Our starting design is a 64-residue minibinder of three helices, sitting against shikimate kinase from Polaribacter.

Target sequence: MKIVLLGYMASGKSSIGRRLSNLLSMNFLDLDDYISEQENMTIPAIFAQKGEVYFRTIEHKYLKEVLQKEEDFILALGGGTPCYAGNMDSVNKDKNSVSIYLKGSTPTMIDRLIRKKAKRPLVASLDDDKIPEFVAKHLFERRPFYEQAKQHISIDGKTKKEVAVEITALFNQIR

Starting binder sequence: MRELKRELRSLLAEFQDDWERNGKMTRRAKRLEREILRVIRKLKSKGVSSDEIMEIMFDVFGLP

This is the structural model for those sequences.
Amino acid sequence: MKIVLLGYMASGKSSIGRRLSNLLSMNFLDLDDYISEQENMTIPAIFAQKGEVYFRTIEHKYLKEVLQKEEDFILALGGGTPCYAGNMDSVNKDKNSVSIYLKGSTPTMIDRLIRKKAKRPLVASLDDDKIPEFVAKHLFERRPFYEQAKQHISIDGKTKKEVAVEITALFNQIR
Amino acid sequence: MRELKRELRSLLAEFQDDWERNGKMTRRAKRLEREILRVIRKLKSKGVSSDEIMEIMFDVFGLP
């Protein structure tokens, strides 16, 4: 059984995933790290040398490869992964996977990105007063893909621990 | 619909040749990307599955 975490940047996929790894005694895997290891290239280098079409093709390939593994694990997707190549269909058709959208409202995601601006390359060069418009447009374009997840868990006003506990309860109910 | 799939294969082949030759994304390769995405959208609107589109991608790129 695989727990597939997805959501916008700064939604906590990795930190919540690591908490789940401890709570459920399941390994944690980040898809972008897996791609980078398999290609022996950083994600930015793949984009710069081979382009987005190629990246989204190998992203799809590695996603299907990881979903076919027999082990139980928690899989964190990249923020863009759900939006391309029918990847949400691939996750949702897999009988041994449950997809979970870590759902942050637009205000929540704006606040998090302002607080963590220096650590987020996509927004690092934006003035703080430009971040709300960027997030509103970018998240609006991506949300229809995220909403295809079989389960939605709000992160608004919750700690990472609270969200991880909610996911654990949901997983035990589905199992 | 066969013609659109043939167009996709041709564009992907040109795209791959361009970055294999140049070792980076050129202005021409970026233009080819936009055309590839346009053809993919058209194929999807006509009911072609993502799986079938990806099979074409894998075949042209030499991926297993």

The structures are all modelled, so take every effect on binding as a prediction.

The binder's first helix lays Trp19 against target Lys50 and Tyr54, and Met25, in the following loop, makes a backbone hydrogen bond with target Ala48. From the second helix, Glu33, Ile36 and Leu37 surround target Val53. The third helix and tail run along the target helix carrying Thr57, His60 and Lys61. At each step we compare a variant with the working design, the best one so far.

We begin with Lys24Arg + Ser50His. Binder Lys24 only brushes target Ala48 and Gln49, as Ser50 does target Ala85 and Gly86. Provided these replacements are present, the binder's predicted hold on the target stays about the same. Arginine remains just as peripheral, while histidine settles against Ala85 and Gly86. Extra contact at this rim seems to add little, and we keep the starting design.

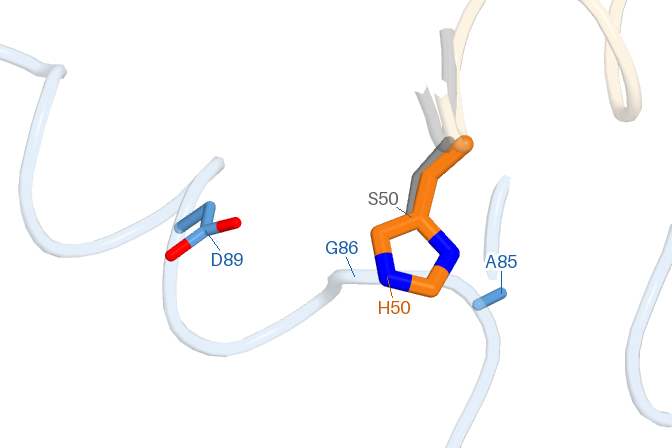
Ser50His beside target Ala85, Gly86 and Asp89, with the old side chain gray, the new one orange and target residues blue. Here and below, any dashes link polar atoms that lie close in one sampled model; some don't hold up in repeat predictions, and the text doesn't count them.

Next comes Phe58Leu + Pro64Phe. Binder Phe58 lies against target Thr57, His60 and Lys61, and Pro64 against Lys61. Introduce the pair and what you get is an improvement in predicted binding. Leucine keeps Thr57 and Lys61, and the new phenylalanine finds no lasting contact. However, binder Leu63 now reaches target Tyr54 and hydrogen-bonds to Lys61 through the backbone. Perhaps the tail seats better without proline's constraint, though we cannot separate the two replacements. Both enter the working design.

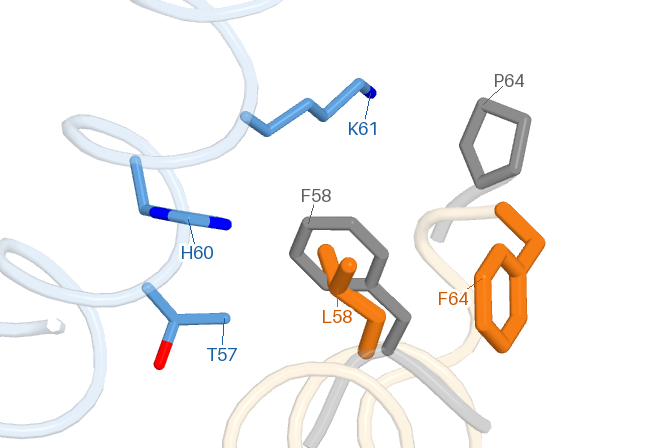
Phe58Leu + Pro64Phe with target Thr57, His60 and Lys61.

Consider Met54Asp + Leu58Phe. Binder Met54 spans target Thr57, His60 and Ala85, and Leu58 touches Thr57 and Lys61. Relative to the working design, computed affinity is sharply lowered, and no reliable binding arrangement emerges. The starting design accommodated Phe58, so suspicion falls on aspartate, which puts a short, charged group where a long, nonpolar one lay. We keep neither.

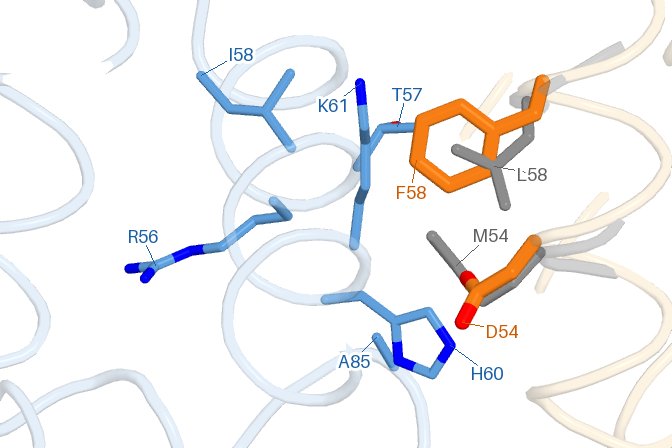
Met54Asp + Leu58Phe laid onto the earlier pose, with target Arg56, Thr57, Ile58, His60, Lys61 and Ala85.

Now take Met57Gly + Leu63Phe. Binder Met57 rests on target Thr57, and Leu63 makes the tail contacts with target Tyr54 and Lys61. With these in place, the modelled hold loosens greatly, leaving the binder's position uncertain. Glycine removes a side chain and tends to destabilize helices, while phenylalanine may crowd the tail. Either could be responsible, and we drop both.

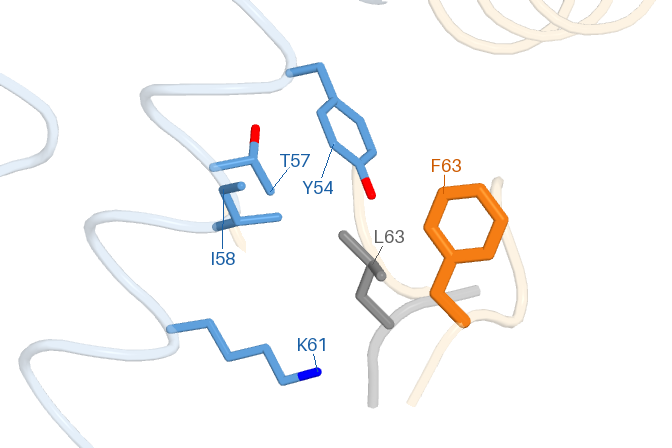
Leu63Phe laid onto the earlier pose, with target Tyr54, Thr57, Ile58 and Lys61.

We turn to Trp19Tyr + Glu33Val. Binder Trp19 leans on target Lys50, and Glu33 hydrogen-bonds to the backbone of target Glu52 and Val53. Make these changes and you get a steep decline in predicted binding, with no dependable placement. Those two target residues begin a helix, where exposed backbone amides welcome a carboxylate, and valine cannot play that part. The smaller ring at 19 may also matter. The working design stands.

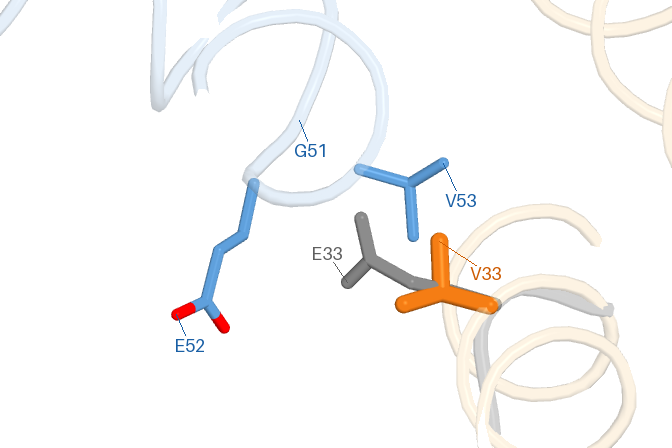
Glu33Val laid onto the earlier pose, with target Gly51, Glu52 and Val53.

Consider Leu58Ile + Leu63Met, at the two binder leucines that contact target Thr57, Lys61 and Tyr54 between them. Expected affinity falls far below that of the working design, and the model cannot place the binder with confidence. Both replacements remain hydrophobic, so shape is the likelier issue: isoleucine branches near the backbone, and methionine is unbranched and flexible. Both leucines stay.

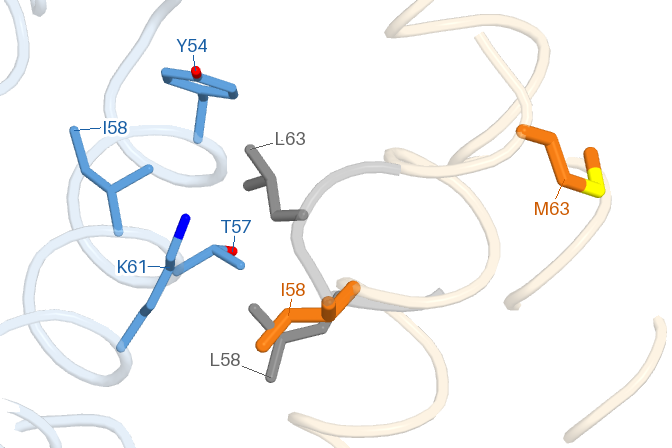
Leu58Ile + Leu63Met laid onto the earlier pose, with target Tyr54, Thr57, Ile58 and Lys61.

The next step is Leu37Lys + Phe61Leu. Binder Leu37 touches target Val53, and Phe61 covers target Val53, Tyr54 and Thr57. Provided both are replaced, the predicted hold weakens drastically, and no convincing complex forms. Probably the nonpolar cover over Val53 suffers, with a charge arriving on one side and a ring disappearing from the other. We discard the pair.

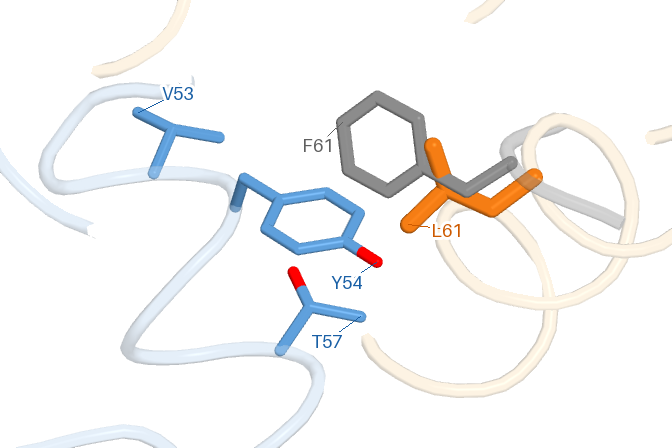
Phe61Leu laid onto the earlier pose, with target Val53, Tyr54 and Thr57.

Then we have Met54Ala + Phe61Ile, at two binder residues that flank target Thr57, one reaching toward target His60 and Ala85, the other toward Val53 and Tyr54. Introduce them and you get a large decline in computed binding, again without a trustworthy pose. Both side chains shrink, which suggests that being hydrophobic is not enough if the space goes unfilled. Neither is kept.

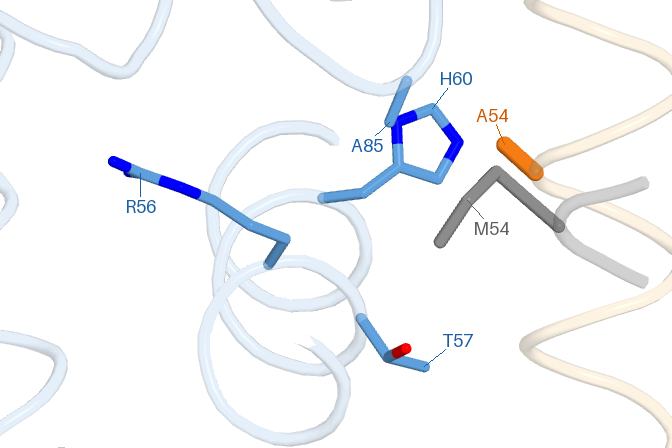
Met54Ala with target Arg56, Thr57, His60 and Ala85.

Consider Arg21Glu + Lys30Arg, where neither binder residue has a persistent contact with the target. Against the working design, predicted affinity is lowered. The new side chains make no lasting contact either, so the contacts do not explain this result. We leave both behind.

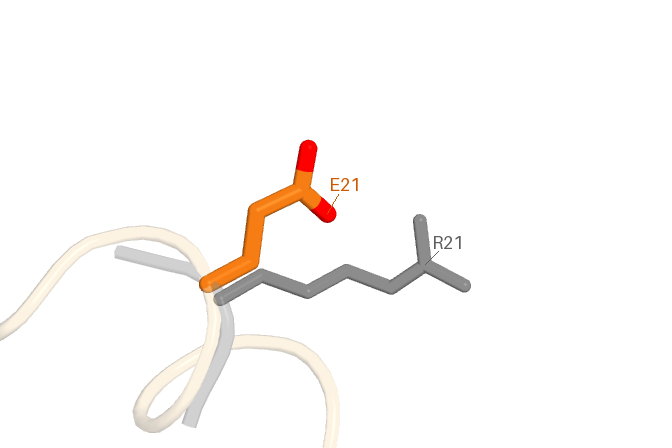
Arg21Glu, with no target residue near enough to be drawn.

On to Trp19Phe + Met57Gln, at the binder residues resting on target Lys50 and Thr57, respectively. With this pair present, the modelled hold loosens severely. The binder shifts: Phe19 now meets target Pro121, Gln57 meets target Leu122 and Leu126, and binder Leu58 leaves target Lys61. Tryptophan's broad ring may help hold the original position, though two things have changed at once. The working design is unchanged.

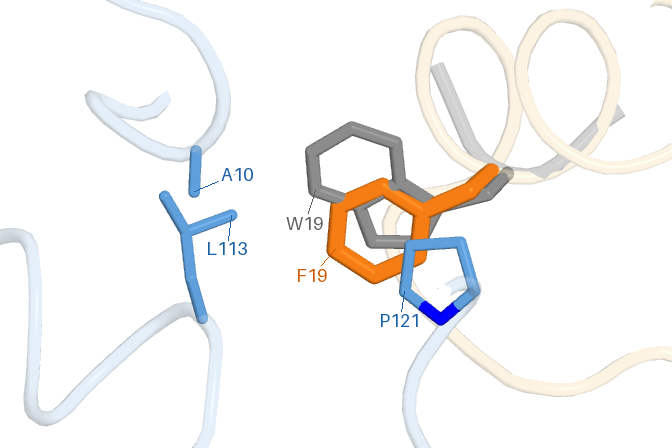
Trp19Phe with the old binder laid onto the new pose, near target Ala10, Leu113 and Pro121.

Now comes Phe15Tyr + Glu33Asp. Binder Phe15 just grazes target Lys50 and Tyr54, while Glu33 bonds to the backbone of target Glu52 and Val53. Bring these in and what you get is much poorer predicted binding. Tyrosine hydrogen-bonds to the backbone of Lys50 and Tyr54 and touches Val53. Aspartate keeps glutamate's bonds, but its charge sits close to the negative Glu52, and binder Leu63 loses its bond to target Lys61. Repulsion may outweigh the added bonds. We adopt neither.

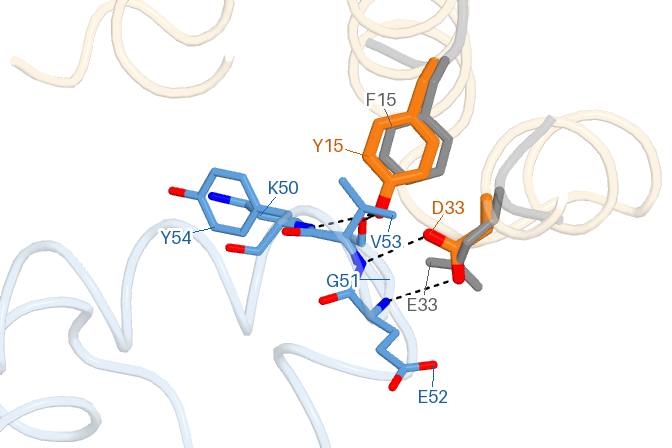
Phe15Tyr + Glu33Asp with target Lys50, Gly51, Glu52, Val53 and Tyr54.

Consider Met25Gln + Leu58Glu. Binder Met25 nestles against target Ala48, Lys50 and Gly51, and Leu58 against target Thr57 and Lys61. Computed affinity ends up far lower than the working design's. Glutamine adds bonds to the backbone of target Gln49 and Lys50 but no longer packs against Ala48. Glutamate scarcely reaches the target, even with the positive Lys61 nearby, and binder Leu37 comes off target Val53. The lost packing seems to matter more than the new bonds, and we set both aside.

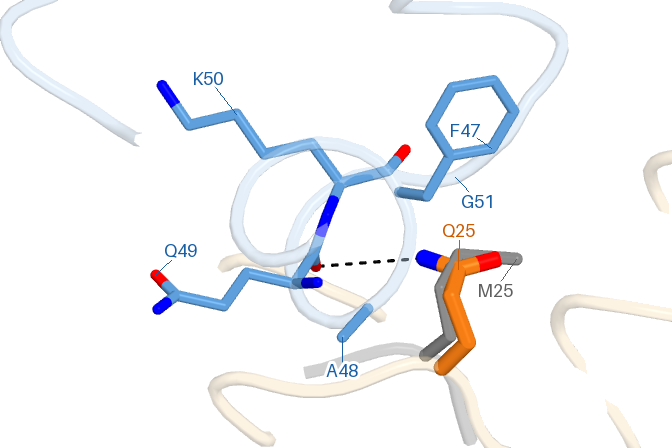
Met25Gln with target Phe47, Ala48, Gln49, Lys50 and Gly51.

Our next step is Phe15Tyr + Met57Gln. Again, binder Phe15 skims target Lys50 and Tyr54, and Met57 lies on target Thr57. Provided these two come together, the predicted hold tightens. Tyrosine's hydroxyl is within bonding reach of the backbone of target Lys50, Val53 and Tyr54, and its ring touches Val53. Glutamine hydrogen-bonds to Thr57, although binder Leu63 loses its bond to target Lys61. Each replacement plausibly supplies a polar partner where the target offers one, and both join the working design. This also points to their earlier companions, Glu33Asp and Trp19Phe, as the likelier causes of those declines.

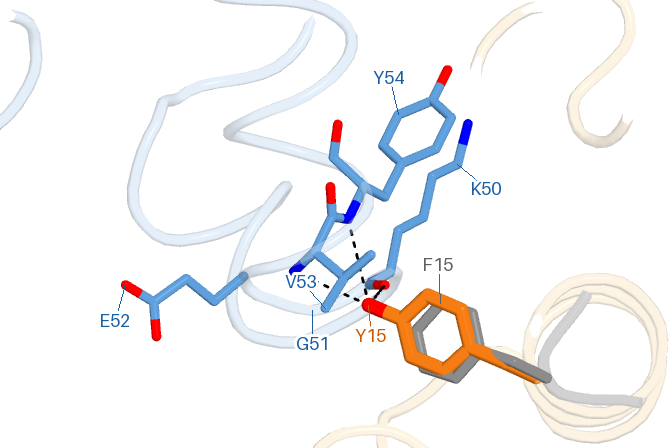
Phe15Tyr with target Lys50, Gly51, Glu52, Val53 and Tyr54.

Now take Leu37Trp + Leu58Tyr. Binder Leu37 touches only target Val53, and Leu58 touches target Thr57 and Lys61. Introduce these and you get an improvement in modelled binding. Tryptophan spreads across target Glu52, Val53, Arg56 and Tyr84. Tyrosine keeps leucine's contacts and adds hydrogen bonds to target His60 and the Lys61 backbone, while binder Leu63 gains target Ile58. The rings probably cover surface that leucine could not reach, though their separate shares are unknown. We carry both forward.

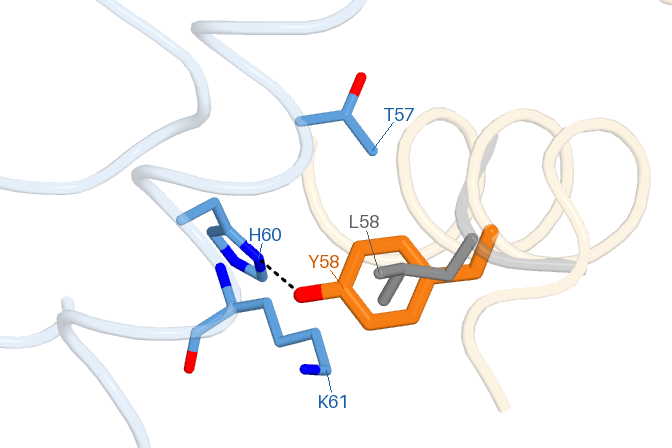
Leu58Tyr with target Thr57, His60 and Lys61.

Consider Trp19Gln + Met25Asp. Binder Trp19 now lies against target Lys50 and Tyr54, and Met25 against Ala48, Lys50 and Gly51. Relative to the working design, predicted affinity is greatly lowered. Glutamine retains only Lys50, and aspartate loses steady contact altogether. Binder Lys24 takes over the backbone bond to Ala48, but Tyr15 and Glu33 each lose a bonding partner. Removing nonpolar bulk here appears to unsettle the neighbors, so we keep neither.

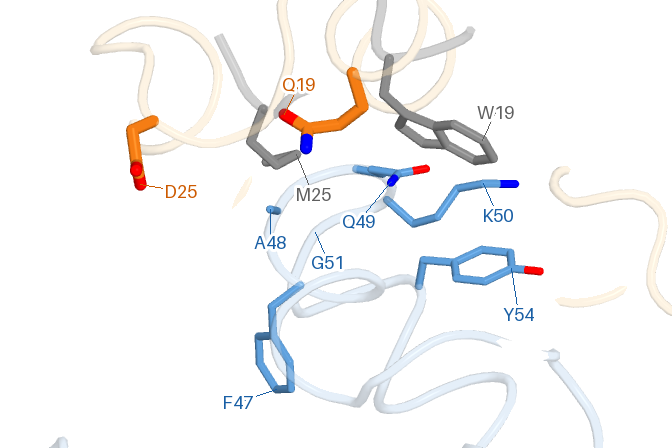
Trp19Gln + Met25Asp with target Phe47, Ala48, Gln49, Lys50, Gly51 and Tyr54.

We move to Met25Ile + Tyr58Asp. Binder Met25 sits by target Ala48, Lys50 and Gly51, while Tyr58 engages target Thr57, His60 and Lys61. With these replacements, the expected hold loosens a great deal. Isoleucine preserves methionine's contacts and adds target Gln49, but aspartate gives up both of tyrosine's hydrogen bonds and only brushes Thr57. That makes position 58 the likelier cause, and the working design stays.

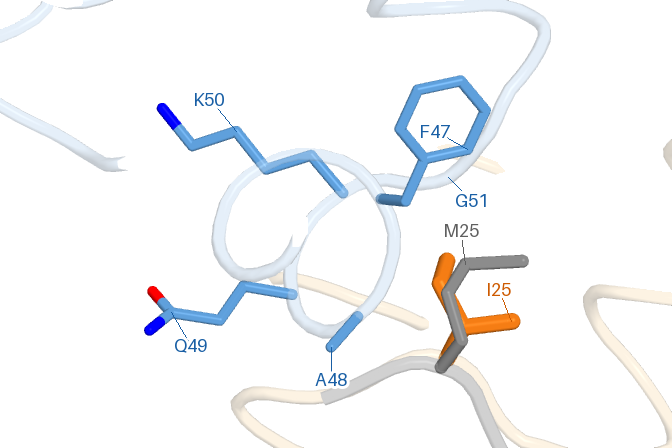
Met25Ile with target Phe47, Ala48, Gln49, Lys50 and Gly51.

The best design overall therefore carries Phe15Tyr + Leu37Trp + Met57Gln + Phe58Tyr + Pro64Phe. It is predicted to bind far better than the starting design, with a confidently modelled interface.

Final binder sequence: MRELKRELRSLLAEYQDDWERNGKMTRRAKRLEREIWRVIRKLKSKGVSSDEIMEIQYDVFGLF

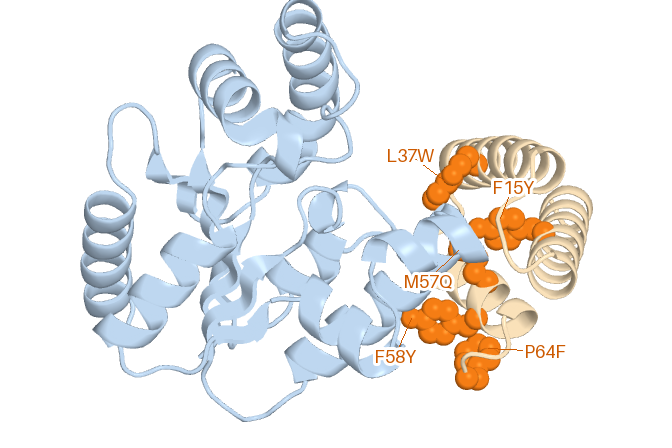
The final complex, with the target pale blue, the binder pale orange and the side chains that differ from the start as orange spheres.

So what does this target want? Remembering that every replacement came with a partner, the predictions favor generous nonpolar cover around target Val53 and Tyr54, from binder Trp19, Ile36, Trp37 and Phe61. They favor hydrogen bonds to the neighboring target backbone from binder Tyr15 and Glu33, with nonpolar Met25 against target Ala48. Along target Thr57, His60 and Lys61, they favor a long methionine at binder position 54, a polar glutamine at 57 and a hydroxyl-bearing ring at 58, with Leu63 settling onto target Ile58.

They disfavor smaller side chains at binder positions 19, 33, 54 and 61, glycine at 57, lysine at 37, and acidic residues at 25, 54 or 58. Above all, they favor hydrogen bonds that are added while the surrounding packing is preserved.